# Substitutions in a minibinder against ribosomal protein uS9

This site on small ribosomal subunit protein uS9 mixes two kinds of chemistry. Exposed leucines and aromatic rings, which favor nonpolar cover, lie among arginines and lysines, whose charges need water or a polar partner. A binder has to cover the first group without stranding the second.

Target sequence: MTSSRQYFYGLGKRKTSIARTKLFPKGSGEVAINGHALKKYFSGMDSENAIAPLMLFAKENDFDVEAMVEGGGKSSQSDAVRLGISRALLLSDPEMRLELKRAGFLHRDPRIKERKKPGLKRARRAPQWQKR

Starting binder, a helical design of 93 residues: MTEEEKEEIEELKKKYAEILKKYFSEEEAEELGESYAFLDVIYGGGDYSDEEVEEIGKNYAKPFVPDGISKEERKAKIAEFRKAVEKFRKEEE

All structures and binding outcomes here are computational estimates, and none has been measured. Each variant is made from the incumbent, the best design up to that point, and compared with it.

## D47G + D67K

Both substitutions remove an aspartate from a binder loop. D47 makes a backbone hydrogen bond to target K13, while D67 only grazes target S4. Predicted binding is greatly reduced, and the variant cannot be placed reliably on the target. Glycine may loosen its loop, or lysine may be unwelcome near a basic protein, but the two effects are not separated.

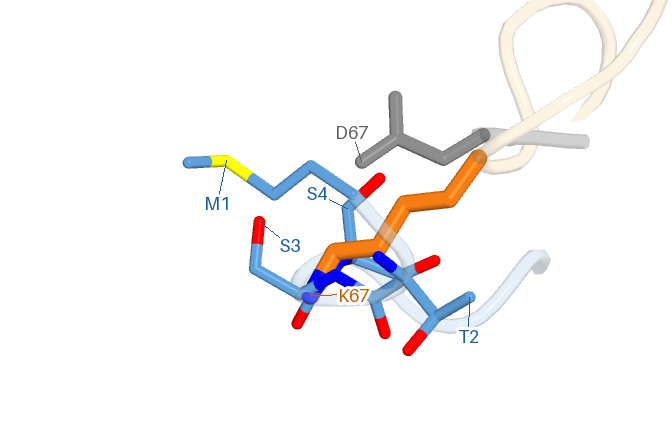
D67K overlaid on the earlier pose near target M1 to S4, with the old side chain gray, the new one orange and target residues blue. Only one of the repeated predictions is pictured each time, with dashes for its possible hydrogen bonds; the description keeps to bonds found in a majority of the models.

## N59F

Binder N59, in helix 3, hydrogen-bonds to target Y7 and rests against Y7 and Y9. With phenylalanine, predicted binding is essentially unchanged, and the starting design stays. The ring lies against target Y9 and R20, but the binder shifts, losing packing from its I56 and K62 and the backbone hydrogen bond from its P63 to target Q6. Gains and losses probably cancel.

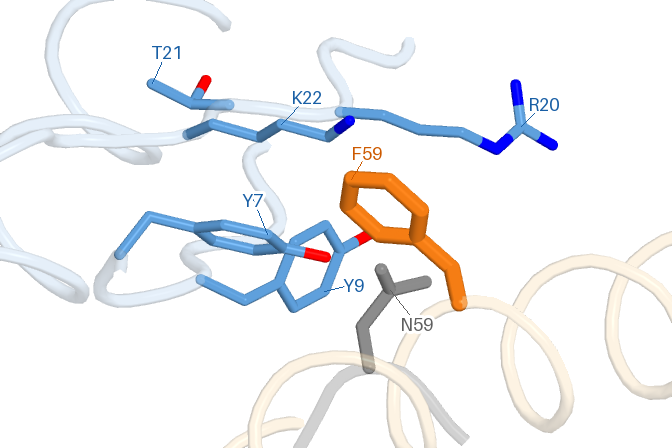
N59F with target Y7, Y9 and R20.

## N59D

The same asparagine, beside target Y7 and Y9, becomes aspartate, which is similar in shape but negatively charged. The substitution is computed to be favorable, and this variant becomes the incumbent.

D59 packs against target Y9, hydrogen-bonds to it and forms a salt bridge with target R20, which gives up its bridge to binder E55. Packing elsewhere also rearranges, with binder Y43 gaining target R87. The likely advantage is that a short carboxylate can satisfy both a tyrosine and an arginine on the target's sheet.

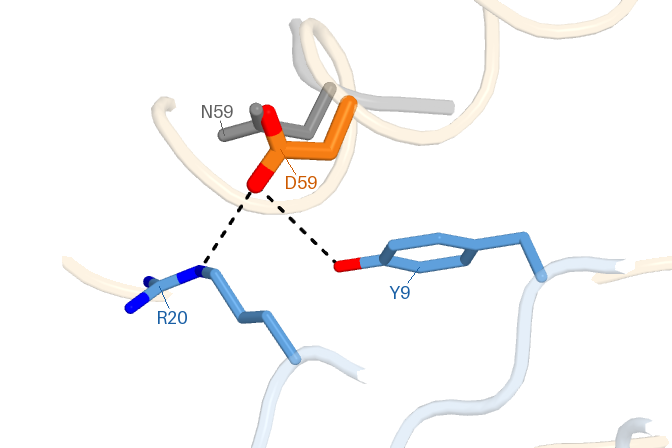
N59D with target Y9 and R20, the old binder overlaid on the new pose.

## I56L

Binder I56, in helix 3, sits against L11 on a target strand. Exchanging it for its isomer leucine is computed to be strongly unfavorable. L56 still meets target L11, and binder L39 even gains a backbone hydrogen bond to target R87. The contacts do not explain the loss, though the position of the side chain's branch may matter for fit.

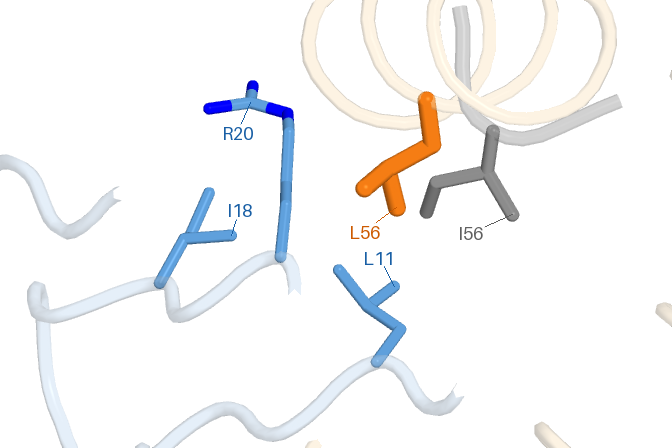
I56L with target L11, I18 and R20.

## E4L + D59L

Leucine replaces two binder acids: E4 in helix 1, which has no lasting target contact, and D59, the partner of target Y9 and R20. Predicted binding is sharply reduced. L4 reaches target K113 and L59 leans on target R20, but the salt bridge and the bond to Y9 are gone. Losing these is a plausible cause, although E4L may contribute.

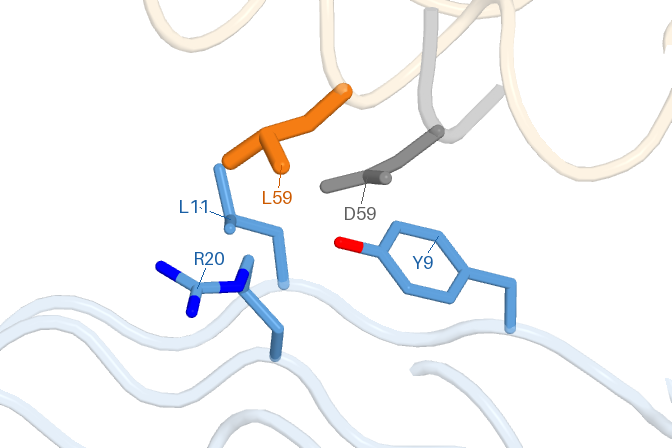
D59L with target Y9, L11 and R20.

## D59E

Glutamate keeps the charge with which binder D59 engages target Y9 and R20, and adds a methylene. Predicted binding is reduced. E59 still lies against target Y9, but its hydrogen bond goes to target Y7 and it makes no bridge to R20. Charge alone appears insufficient when a longer side chain puts the carboxylate elsewhere.

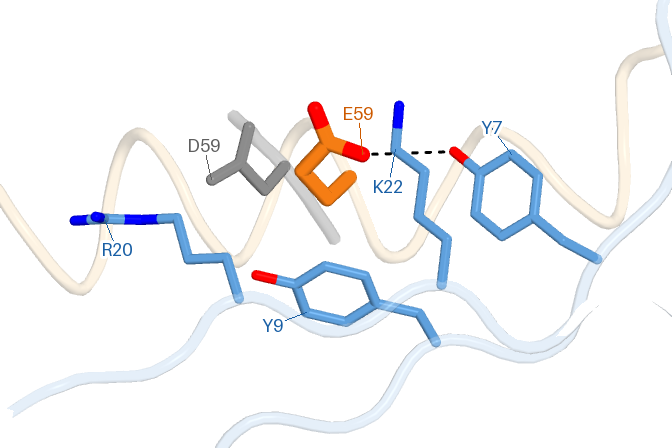
D59E with target Y7, Y9, R20 and K22.

## G44Y + D59V

Binder G44, in a loop that skims target K13, L83 and R87, becomes tyrosine, while D59, bonded to target Y9 and R20, becomes valine. The pair is computed to be highly unfavorable, and no dependable complex emerges. Valine cannot reproduce the aspartate's polar bonds, and tyrosine may crowd the loop. Either could be responsible.

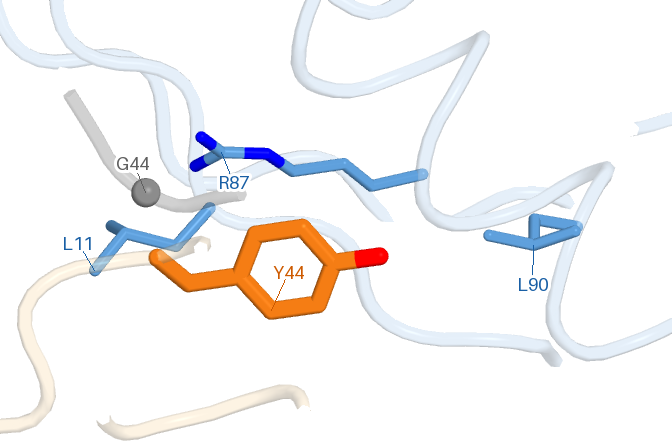
G44Y with target L11, R87 and L90.

## Y60F

In the incumbent, Y60 of helix 3 covers target Y9 and L11 and hydrogen-bonds to target R87. Phenylalanine removes only its hydroxyl. Predicted binding is greatly reduced, leaving the binder's placement uncertain. Because the ring is retained, the result suggests that the hydroxyl matters, probably as a polar partner for R87 beside a nonpolar patch.

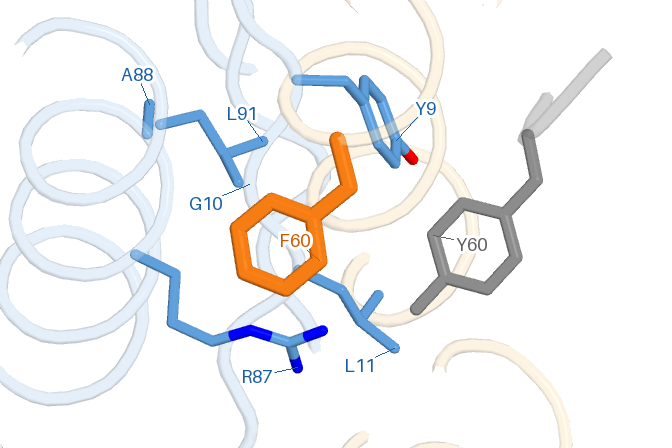
Y60F overlaid on the earlier pose, with target Y9, L11, R87 and L91.

## T2W

T2, near the binder's amino terminus, brushes target R108. Tryptophan here is computed to be neutral and is not retained. W2 makes the same glancing contact, so its large ring apparently finds little to cover.

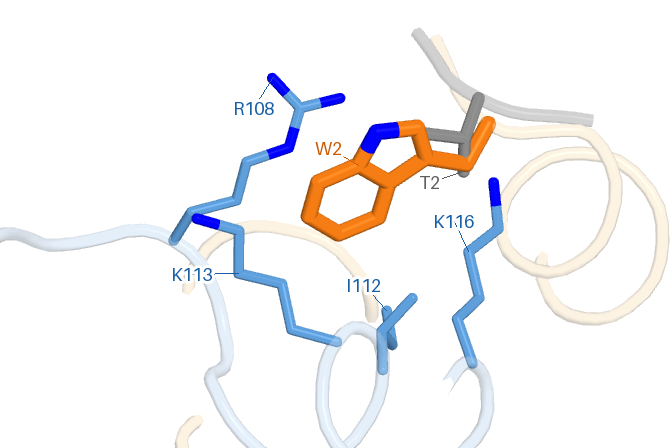
T2W with target R108, I112, K113 and K116.

## Y60R + F81S

Two binder rings are replaced: Y60, which contacts target Y9, L11 and R87, and F81 in helix 4, which rests on target L91. Predicted binding is severely reduced, with no trustworthy bound arrangement. Arginine would bring positive charge near target R87, and serine would leave L91 less covered, but their shares of the loss are unknown.

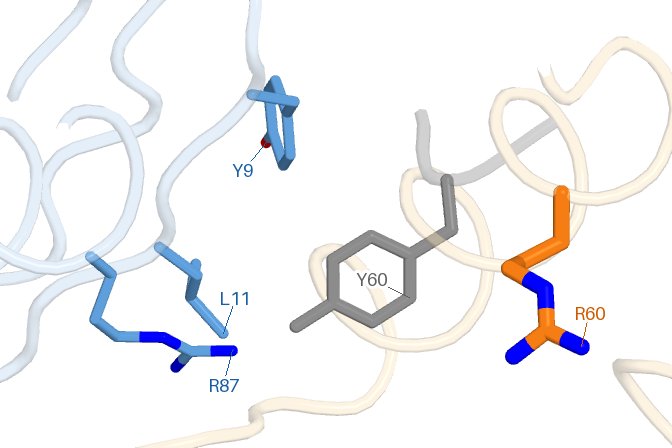
Y60R overlaid on the earlier pose, with target Y9, L11 and R87.

## Y60I

Isoleucine puts a branched aliphatic group where binder Y60 spans target Y9 and L11 and bonds to R87. The substitution is computed to be strongly unfavorable. The complex is too uncertain to assign contacts, but isoleucine presumably lacks both the reach and the polar tip of tyrosine.

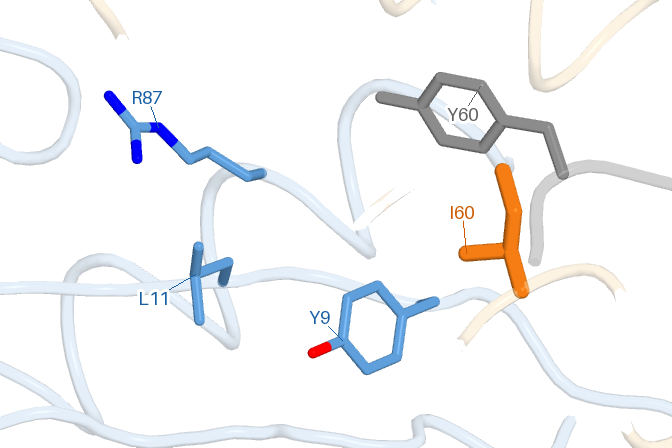
Y60I with target Y9, L11 and R87.

## E8K

This substitution reverses the charge of binder E8, a helix 1 residue with no persistent target partner. Predicted binding is about unchanged, and the incumbent keeps E8. K8 only just reaches target I112, which suggests that the position is too peripheral for its charge to matter much.

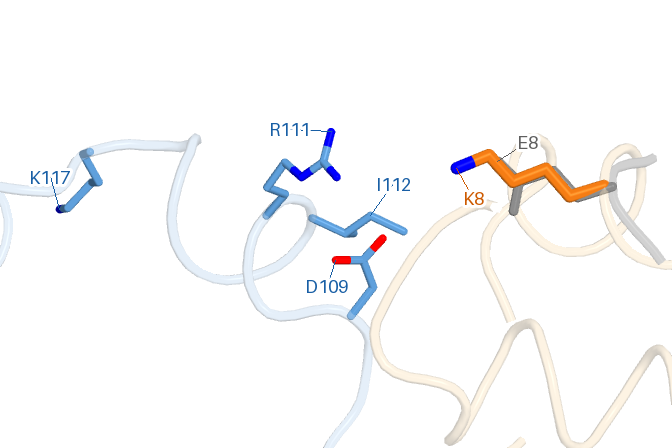
E8K with target D109, R111, I112 and K117.

## A84R + F88L

Both positions lie in binder helix 4, where A84 lightly contacts target P94 and F88 sits against target L90, P94 and R97. Predicted binding is improved, and both substitutions join N59D in the new incumbent.

R84 lies along target P94 and hydrogen-bonds to the backbone of target L91 and S92. L88 keeps the partners that phenylalanine had, while binder Y43 loses its hydrogen bond to target R97. Arginine is well suited to reaching exposed carbonyls at the end of a helix, which may explain the gain. Leucine may also fit better, and neither substitution is tested alone.

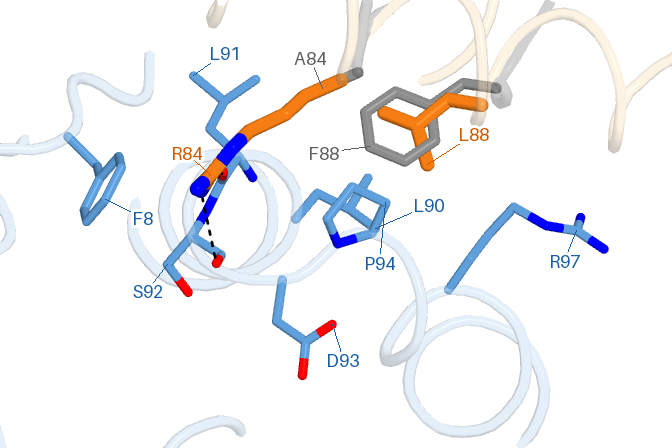
A84R + F88L with target L90, L91, S92, P94 and R97.

## G45Q + P63V

Binder G45 is a loop residue at the fringe of target K13, L83 and D109, and binder P63, in helix 3, rests against target Y7. Replacing them with glutamine and valine is computed to be very unfavorable.

Q45 contacts target K13, L83 and H107, while V63 meets target F8 and makes a backbone hydrogen bond to target Q6. However, binder D47 and Y60 lose their hydrogen bonds to target K13 and R87, respectively, and binder Y43 moves from target R87 to R97. The new contacts seem to come at the expense of more valuable ones.

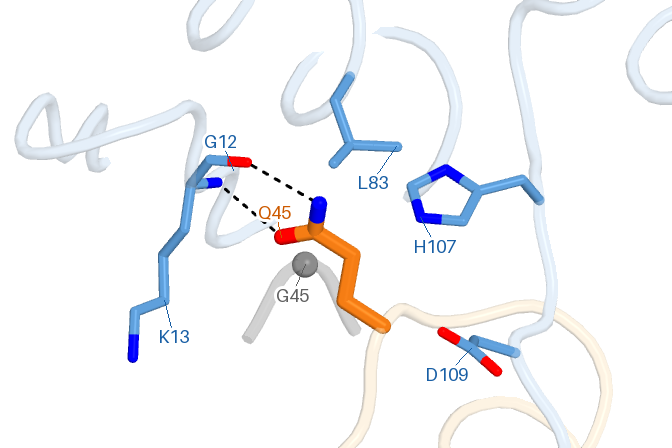
G45Q with target K13, L83, H107 and D109.

## L39Q + K77H

Binder L39, in helix 2, has marginal contact with target R87 and L91, as does binder K77, in helix 4, with target Q6. With glutamine and histidine in their places, predicted binding is greatly reduced and no reliable docking is found. Such faint contacts do not account for this. One possibility is that L39 supports the binder's own nonpolar packing.

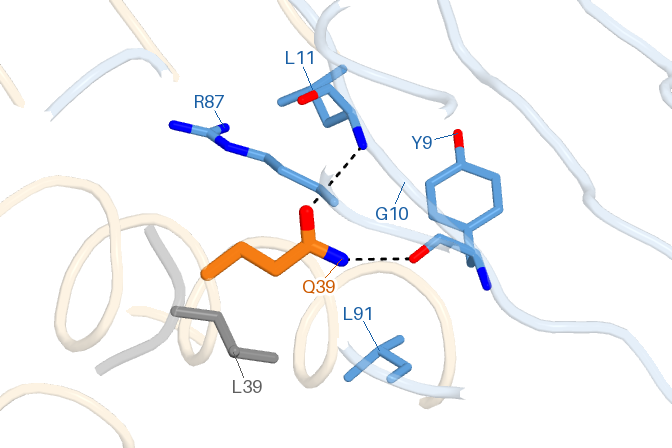
L39Q with target Y9, L11, R87 and L91.

## Y60L

Leucine now replaces binder Y60, with its packing against target Y9 and L11 and its hydrogen bond to R87. Predicted binding is reduced. L60 retains only target Y9, consistent with a need for both ring and hydroxyl. The loss is milder than for the other replacements here, but the incumbent also differs, so leucine is not necessarily the better substitute.

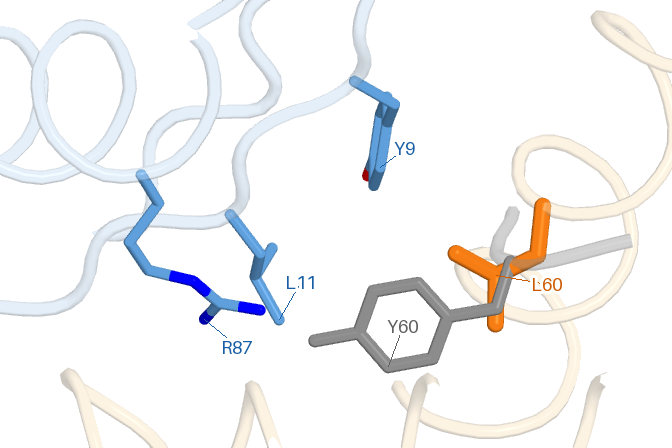
Y60L with target Y9, L11 and R87.

## Y43M

Binder Y43, in helix 2, nestles among target R87, L90 and L106. Methionine is computed to be strongly unfavorable here. M43 keeps target R87 and L90 but misses L106, and binder E92 loses its salt bridge to target K101. A slim, flexible chain probably fills this space less well than a broad ring.

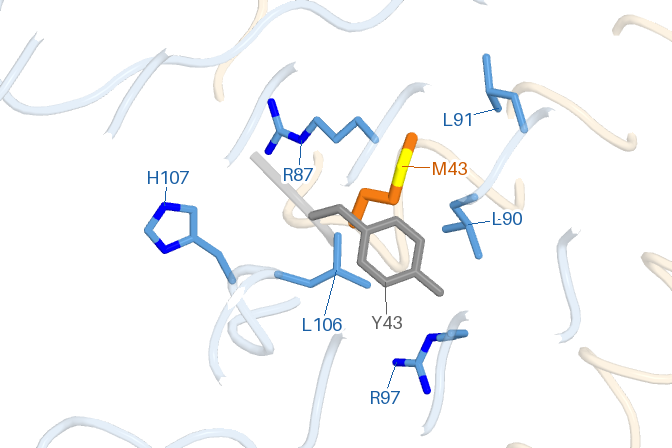
Y43M with target R87, L90 and L106.

## E55S

In the incumbent, E55 of helix 3 has only a passing contact with target R20. Shortening it to serine leaves predicted binding effectively unchanged, and the substitution is not adopted. S55 hydrogen-bonds to target R20, while binder K87 loses a salt bridge to target E95. The two changes may offset each other.

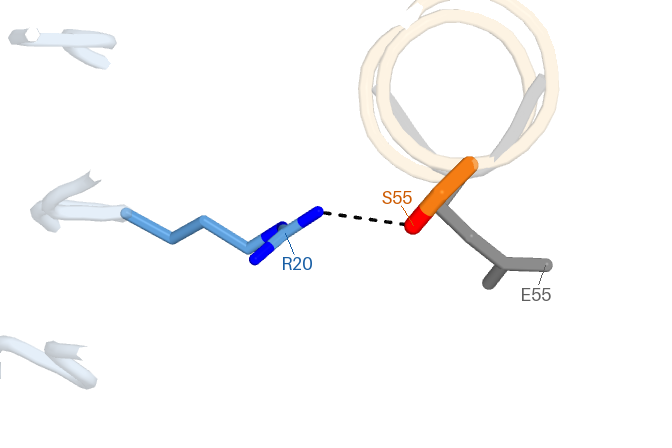
E55S with target R20.

## N59D + A84R + F88L

The best design overall carries these three substitutions, and its predicted binding is greatly improved over the start, with a confidently modelled interface.

Final sequence: MTEEEKEEIEELKKKYAEILKKYFSEEEAEELGESYAFLDVIYGGGDYSDEEVEEIGKDYAKPFVPDGISKEERKAKIAEFRKRVEKLRKEEE

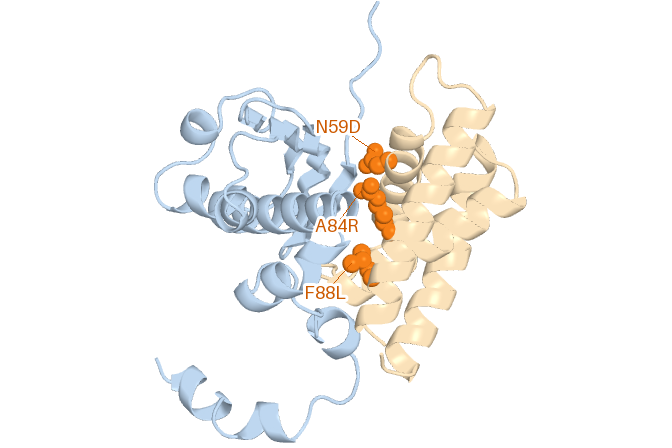
The whole final complex, with the target pale blue, the binder pale orange and side chains that differ from the start as orange spheres.

## What the predictions favor at this site

Against the target's sheet, the predictions favor closely fitted side chains on binder helix 3. Position 59 does best with aspartate, which engages target Y9 and R20. Position 56 prefers isoleucine to leucine over target L11, and position 60 prefers tyrosine, which covers target Y9 and L11 while bonding to R87.

Against the target's helices, they favor tyrosine at binder position 43, and arginine at 84 together with leucine at 88 around target P94. Binder F81 covers target L91. Binder acids E5, D40, E52, E91 and E92 pair with the surrounding basic residues, although their individual worth is untested.

The changes to avoid are lengthening the acid at binder position 59 or making it nonpolar, removing the hydroxyl at 60, and trading the ring at 43 for methionine. Substitutions at binder G44, G45 and D47 also warrant caution, though each is tested only alongside another. Those at peripheral positions 2, 8 and 55 make little predicted difference. Overall, the models favor nonpolar cover combined with well-placed polar groups, and added contacts are no guarantee of a gain.